The target is an acetyltransferase (GNAT) family protein from Bacteroidota.

Target sequence: MQAWHGKQVGQLLYEKAIQIARERELEYVWLGVWEENTRALRFYEKNGFSPFDKHIFKLGNDEQTDIMVKKSLK

Starting nanobody, numbered sequentially along the chain: QVQLVESGGGSVQAGGSLRLSCAASGNTKALLVMGWFRQGPGKEREGVASISTRSGTTYYTDSVKGRFTISQDNAKNTIYLQMNSLKPEDTAMYFCAGRTFIIQLPLVVELWEYWGRGTQVTVSS

Predicted starting complex, target first:
């Protein structure tokens, strides 16, 4: 069990995001997530998001990659 | 684990300026968006501005456009809010917030994961 209430917090954020996206009549929801945040990536995969792109950013001498995922709301 | 600490709040007369700072510590590479929210007396918390820590893309609520500027110093893991032309209605507790994902729904309070304790801004007429 995590030090935070992870599954309920992550699920509530997801449900709220979907609720708002549906209220605004969006056809899909997309997210960018840090590639090292593997727990978040697995959560979104299980909730029907699929990868569609990645963005690489240089922050000083460091490089960070974000995975772009999306889910259709139809 | 992320901690956010705000500073720079205070009292000013209408028309004045203040600059807020928010320093992030802990797993800051996971923070993809940071922003500012505020809560005035008897009001619900509302979004003010946000910035992508990756691209630098900003969003502002309409009531502060042209007066407030959000910026970042990635080397210090710090964001700033430059508040100019302050009005009494800007009086609020200002909170720094952070999020580990980018989403097309900016400034929606319920979608932010980390919060600072806030810094008070008071604007007298």
């Amino acid at each position: 069990m995590q030090a935070w209430h992870g599954k309920q917090v992550g699920q509530l954020l997801y449900e709220k995001a979907i609720q708002i996206a549906r209220e605004r009549e969006l056809e899909y929801v997309w997210l960018g997530v840090w590639e090292e945040n593997t727990r978040a990536l697995r959560f979104y995969e299980k909730n029907g998001f699929s990868p569609f792109d990645k963005h690489i950013f240089k922050l000083g001498n460091d490089e960070q990659t974000d995975i772009m995922v999306k889910k259709s709301l139809k | 684990q992320v901690q956010l600490v705000e500073s720079g709040g205070g009292s000013v007369q209408a028309g004045g300026s203040l600059r807020l700072s928010c320093a992030a510590s802990g797993n800051t590479k996971a923070l993809l968006v940071m922003g500012w929210f505020r809560q005035g007396p008897g009001k619900e918390r509302e979004g003010v501005a946000s910035i992508s820590t990756r691209s630098g893309t900003t969003y502002y609520t309409d009531s502060v456009k042209g007066r407030f500027t959000i910026s970042q110093d990635n080397a210090k893991n710090t964001i700033y809010l430059q508040m100019n032309s302050l009005k009494p209605e800007d009086t609020a507790m200002y909170f720094c917030a952070g999020r580990t994902f980018i989403i097309q729904l900016p400034l929606v309070v319920e979608l932010w994961e980390y919060w600072g304790r806030g810094t008070q801004v008071t604007v007298s007429s």

All structures and binding outcomes below come from computation, and none has been measured.

## Variant 1

The nanobody receives S55I in CDR2, with F101M and E113N in CDR3. The variant is a far poorer predicted binder than the parent sequence, here the starting design, which stays in place.

In the parent, Ser55 grazes target Phe57, Phe101 rests against strand residue Leu31 of the target, and Glu113 meets its helical Leu13. The variant cannot be placed reliably on the target, so the responsible substitution is unclear.

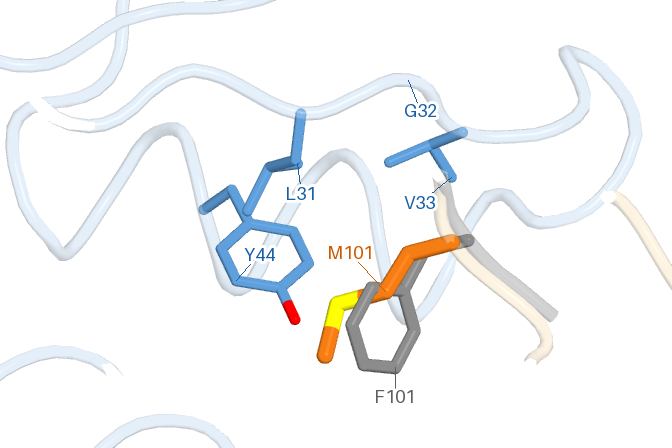
F101M near target Leu31, Gly32, Val33 and Tyr44, with the old side chain gray, the new one orange and target residues blue. Throughout, dashed lines are the polar contacts of just the one model drawn; the text follows the consensus of the predictions, so the two can differ.

## Variant 2

I103E and V108P, both in CDR3, are together expected to hurt binding.

Ile103 lies against target Val29 and Leu31, whereas glutamate keeps only Leu31. Pro108 still meets target Ile20, but the nanobody's Gln104 and Leu105 lose contacts. A charge probably suits the nonpolar surface under position 103 poorly, though proline could also strain the loop. Neither substitution is kept.

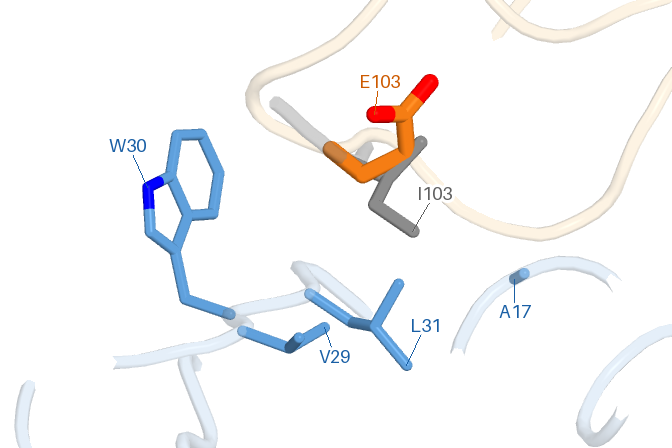
I103E beside target Ala17, Val29, Trp30 and Leu31.

## Variant 3

With N27F in CDR1 and Q104G in CDR3, the nanobody is predicted to bind more weakly, and the parent sequence stands.

Phe27 makes fuller contact with target Trp34 than asparagine does. However, Gln104 touches target Leu26 and Trp30 and hydrogen-bonds to Trp30, including its backbone, while glycine only brushes that tryptophan. Binder Ile103 and Leu105 also lose contacts, suggesting that the glutamine helps seat this stretch of CDR3.

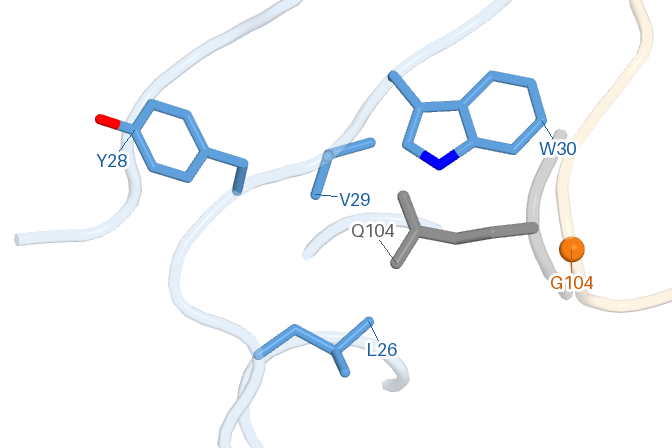
Q104G with target Leu26, Tyr28, Val29 and Trp30.

## Variant 4

Combining K29I in CDR1 with Q104Y gives a much poorer predicted binder, which is discarded.

The parent's Lys29 leans on target Trp34 and forms a salt bridge with target Asp62. Isoleucine cannot pair with that charge, and tyrosine is a bulky replacement for the hydrogen-bonding Gln104. No dependable arrangement of the complex emerges to show which matters more.

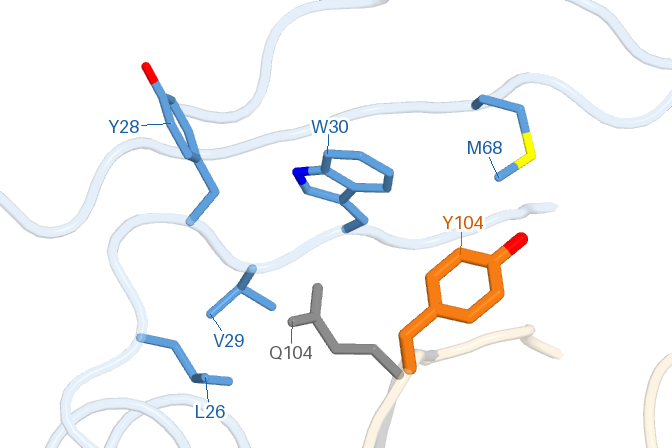
Q104Y near target Leu26, Tyr28, Val29, Trp30 and Met68.

## Variant 5

The same positions now take K29H and Q104I. Predicted binding is far weaker, so the parent sequence is unchanged.

Again the model cannot settle on a binding position. Histidine is shorter than lysine and mostly neutral, and isoleucine has no side-chain group for hydrogen bonding to target Trp30. The loss of Gln104, shared with the previous two variants, is a plausible common cause.

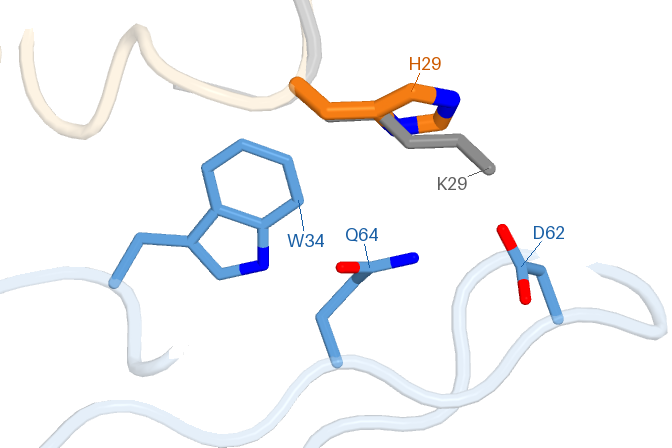
K29H near target Trp34, Asp62 and Gln64, with the variant overlaid on the earlier design's pose.

## Variant 6

K29I is paired with I103W, and the result is a better predicted binder. It becomes the parent sequence.

Ile29 gives up the salt bridge to target Asp62 but touches target Trp34 and Gln64. Trp103 keeps target Leu31, loses Val29 and reaches Ala17 and Ile20 on the helix, contacts that binder Leu105 relinquishes. The large ring seems well suited to spanning the nonpolar surface between strand and helix. Since Ile29 is tolerated here, suspicion in variant 4 shifts toward Q104Y.

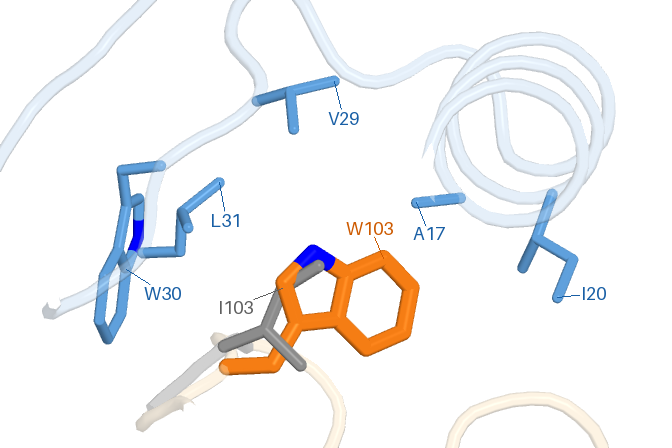
I103W among target Ala17, Ile20, Val29, Trp30 and Leu31.

## Variant 7

I29K restores the CDR1 lysine while R54H alters CDR2. This variant is predicted to bind more tightly and takes over as parent.

Lys29 only skims target Trp34, with less contact than isoleucine makes. His54 keeps arginine's contacts with target Phe57 and Leu59, adds Trp34 and Gln64, and replaces the salt bridge to Asp66 with a hydrogen bond. A compact polar ring may fit this mixed aromatic and polar patch better than a long charged chain. The tryptophan at binder position 103 persists without Ile29, so the gain to this point does not require that isoleucine.

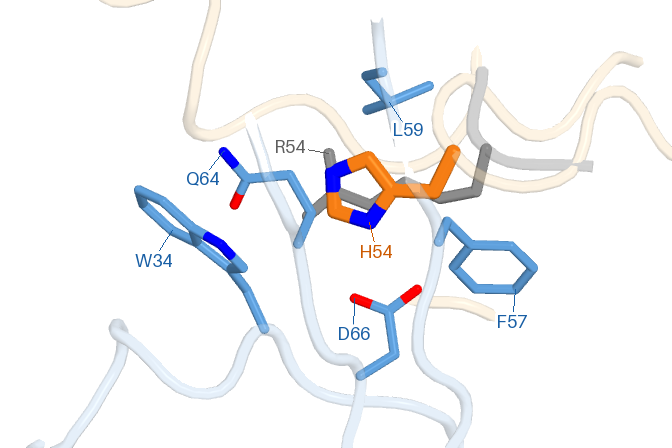
R54H with target Trp34, Phe57, Leu59, Gln64 and Asp66.

## Variant 8

Two adjacent CDR3 substitutions, I102T and W103M, yield a poorer predicted binder and are not adopted.

Thr102 preserves the backbone-to-backbone hydrogen bond with target Gly32 and adds another to that backbone, although isoleucine's close contacts with Gly32 and Asp66 go. In this parent, Trp103 covers target Ala17, Val29 and Leu31, while methionine retains only Leu31. The reduced nonpolar coverage is the likelier cost.

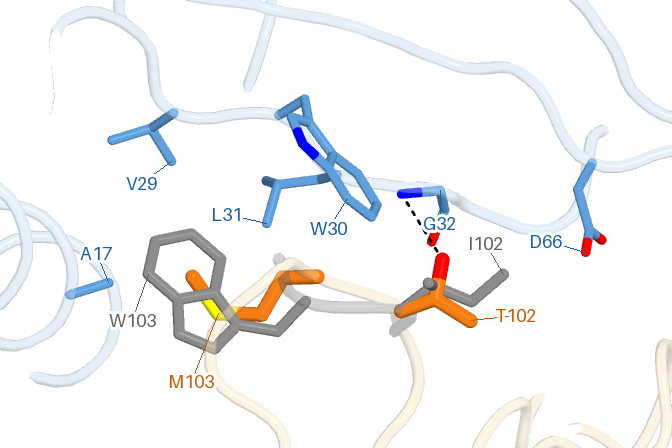
W103M and I102T near target Ala17, Val29, Trp30, Leu31, Gly32 and Asp66.

## Variant 9

W103M comes with another CDR3 substitution, W112F. The pair is expected to hurt binding greatly, leaving the parent sequence as it is.

Met103 touches target Ala17 and Leu31 but misses Val29. Neither residue at position 112 contacts the target consistently, so any effect there is probably indirect, perhaps through loop shape. The contacts alone do not explain so large a drop.

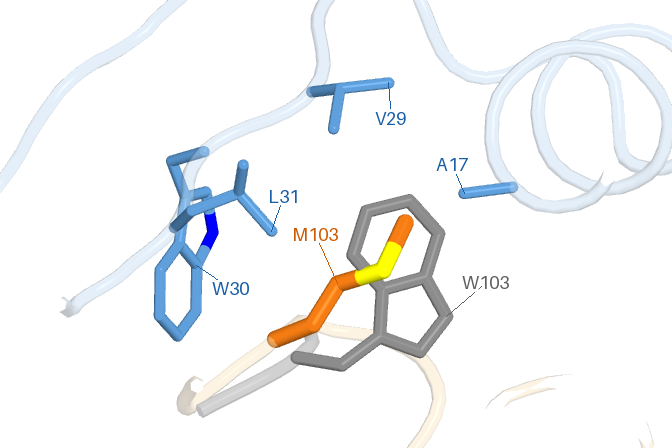
W103M beside target Ala17, Val29, Trp30 and Leu31.

## Variant 10

T53I and S55G in CDR2 join L105Y in CDR3. Predicted binding is essentially unchanged, and the parent sequence is retained.

Position 53 loses a faint contact with target Leu59, and Gly55 has less contact with target Phe57 than serine does. Tyr105 lies along target Arg24, as leucine does, and also reaches Leu26. Meanwhile, binder Gln104 loses Leu26 and a hydrogen bond to the backbone of target Tyr28. These gains and losses may simply cancel.

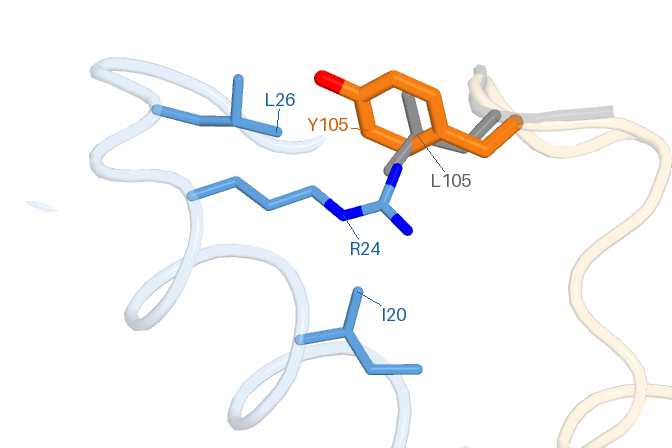
L105Y near target Ile20, Arg24 and Leu26.

## Variant 11

The next variant carries S55G, I102T and L105E. It is predicted to bind more tightly, and all three enter the parent sequence.

Glu105 keeps leucine's contact with target Arg24 and adds a salt bridge to it. Thr102 stays against target Gly32, retaining the backbone pairing and adding a hydrogen bond, while Gly55 only grazes target Phe57. Charge pairing with Arg24 is an attractive explanation, though no substitution is tested alone. The predicted gain comes despite Gln104 losing its links to target Leu26, Tyr28 and Val29.

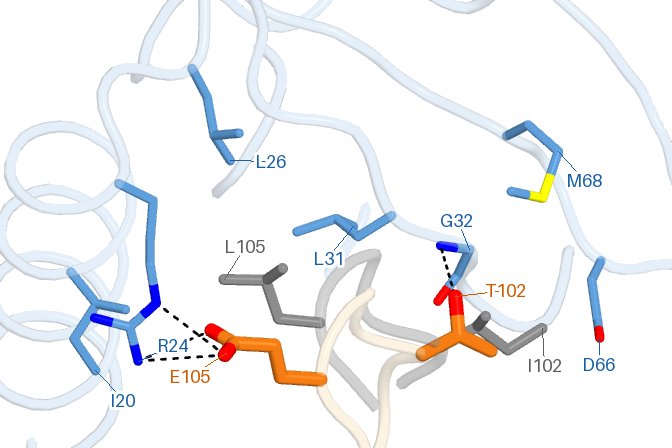
I102T and L105E with target Ile20, Arg24, Leu26, Leu31, Gly32, Asp66 and Met68.

## Variant 12

Introducing K29I, W103M and E105I makes a far poorer predicted binder, and none is carried forward.

Ile29 touches target Gln64 in place of Trp34. Ile105 abandons the Arg24 salt bridge for target Ala17, Ile20 and Ala21, and these nonpolar contacts apparently fail to compensate. Met103 reaches the same target residues as tryptophan, so any cost there would lie in the quality of fit, perhaps because a slim, flexible chain fills the space less well.

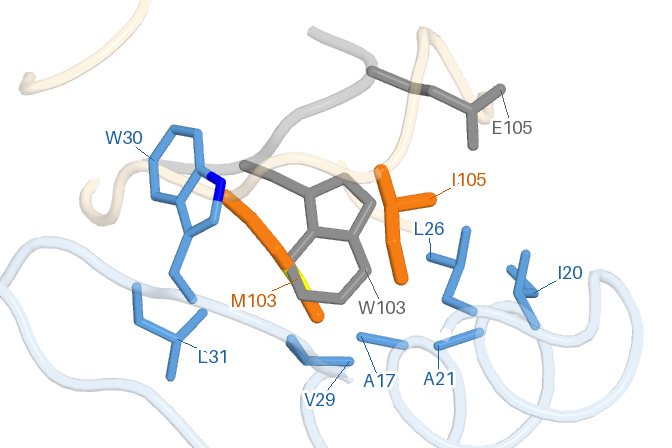
W103M and E105I among target Ala17, Ile20, Ala21, Leu26, Val29, Trp30 and Leu31.

## Variant 13

Here W103M and E105I appear with Lys29 left intact. The variant is predicted to bind much more weakly than the parent sequence, which remains.

Met103 loses target Val29, and Ile105 trades Arg24 for Ile20 and Ala21 on the target helix. Binder Phe101 also slips from target Leu13, and Thr102 sits less closely against target Gly32. The two CDR3 substitutions thus suffice for a large predicted loss without K29I.

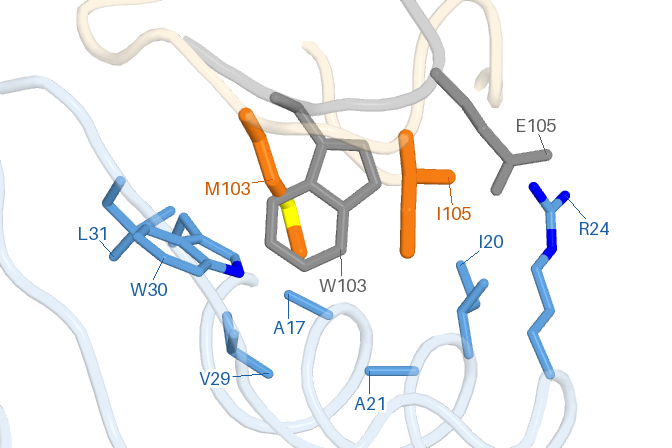
W103M and E105I near target Ala17, Ile20, Ala21, Arg24, Val29, Trp30 and Leu31.

## Variant 14

K29I and W103M, with Glu105 left intact, are expected to hurt binding severely and are rejected.

The complex is too uncertain to show what replaces the contacts of Lys29 and Trp103. Keeping the glutamate evidently does not rescue the design. Every variant containing Met103 falls behind its parent, whatever accompanies it, which strongly suggests a preference for tryptophan.

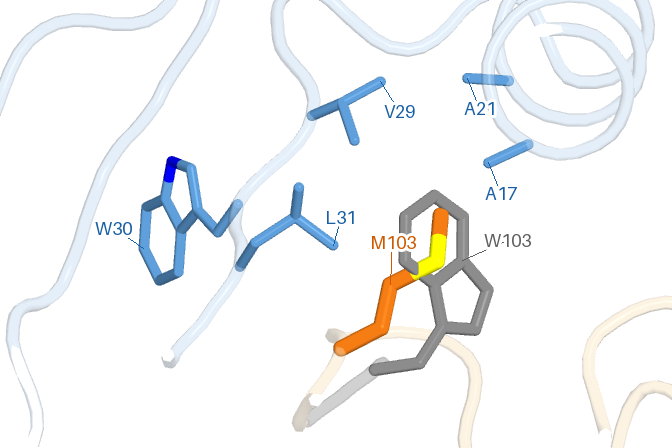
W103M with target Ala17, Ala21, Val29, Trp30 and Leu31.

## Variant 15

H54N in CDR2 and T100L in CDR3 weaken predicted binding greatly, so the parent sequence holds.

Asn54 keeps the hydrogen bond to target Asp66 and the contact with Phe57, but loses Trp34 and Gln64. Position 100 has only light contact near target Gly32 and Asn37 with either side chain. Histidine's ring therefore seems to offer more than a hydrogen bond, although Leu100 may contribute to the loss by shifting CDR3.

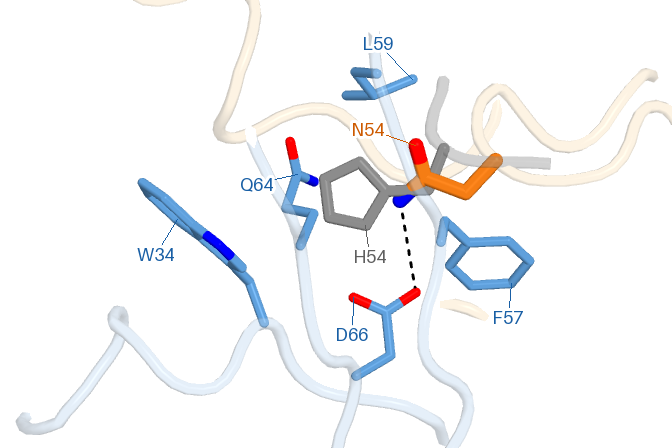
H54N beside target Trp34, Phe57, Leu59, Gln64 and Asp66.

## Variant 16

With Q104L and E105Q in CDR3, the nanobody is a much poorer predicted binder. Both substitutions are dropped.

The parent's Gln104 rests on target Trp30, and its Glu105 pairs with target Arg24. Leucine removes a polar group, and glutamine removes the charge needed for that salt bridge. The variant has no trustworthy placement on the target, so their effects cannot be separated.

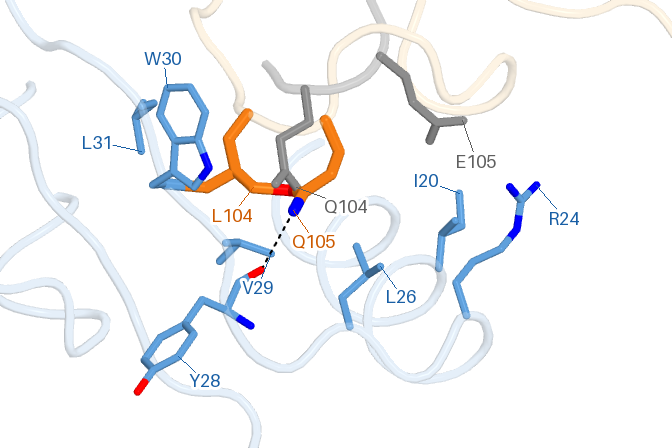
Q104L and E105Q near target Ile20, Arg24, Leu26, Tyr28, Val29, Trp30 and Leu31.

## Variant 17

L32A in CDR1 accompanies the reversion H54R. The variant is predicted to bind more weakly and does not replace the parent sequence.

Binder Leu32 contacts target Val33, Trp34 and Asp66, whereas alanine merely brushes target Gly32. Arg54 keeps histidine's neighbors, adds target Leu59 and forms a salt bridge with Asp66. Since position 54 remains well connected, the lost bulk at 32 is a likely cause, though variant 7 also favors the design with histidine.

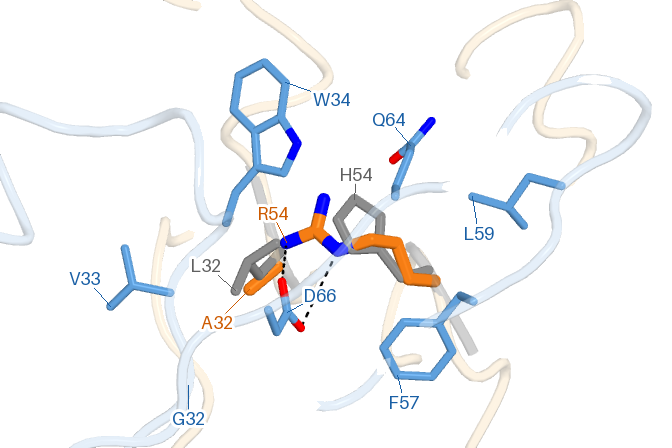
H54R and L32A with target Gly32, Val33, Trp34, Phe57, Leu59, Gln64 and Asp66.

## The resulting design

The best design overall is variant 11, which differs from the start by R54H, S55G, I102T, I103W and L105E. It is a far better predicted binder than the starting nanobody, with moderate confidence in the modelled interface.

Final sequence: QVQLVESGGGSVQAGGSLRLSCAASGNTKALLVMGWFRQGPGKEREGVASISTHGGTTYYTDSVKGRFTISQDNAKNTIYLQMNSLKPEDTAMYFCAGRTFTWQEPLVVELWEYWGRGTQVTVSS

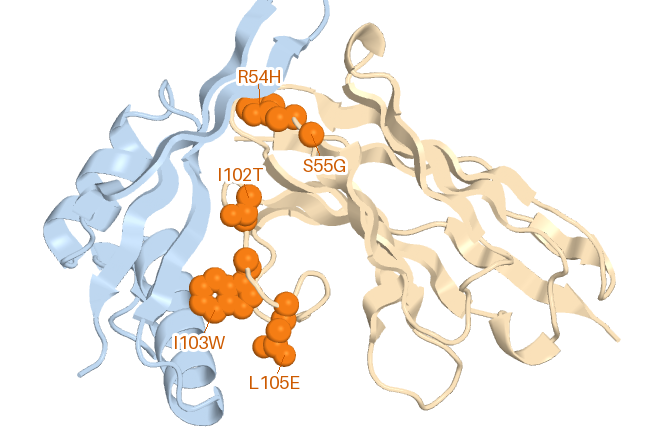
The whole final complex, with the target pale blue, the binder pale orange and side chains that differ from the start as orange spheres.

Because substitutions always come in groups, the preferences at each position are inferred. The predictions favor a CDR3 that lies along the target strand from Val29 to Gly32 and reaches the neighboring helix. Binder position 103 suits a large aromatic, tryptophan, against target Ala17, Val29 and Leu31. Threonine at 102 can hydrogen-bond to the Gly32 backbone, glutamine at 104 sits against Trp30, and an acidic residue at 105 complements Arg24. Binder Phe101, Glu110, Leu111 and Glu113 together cover the helix face from target Leu13 to Ile20.

On the patch formed by target Trp34, Phe57, Gln64 and Asp66, the predictions favor histidine at binder position 54, supported by a bulky nonpolar Leu32. Position 29 tolerates lysine or isoleucine, and its salt bridge to target Asp62 appears dispensable.

The predictions disfavor designs with methionine or glutamate at 103, any tested replacement of Gln104, isoleucine or glutamine in place of Glu105, or smaller side chains in place of Leu32 and His54.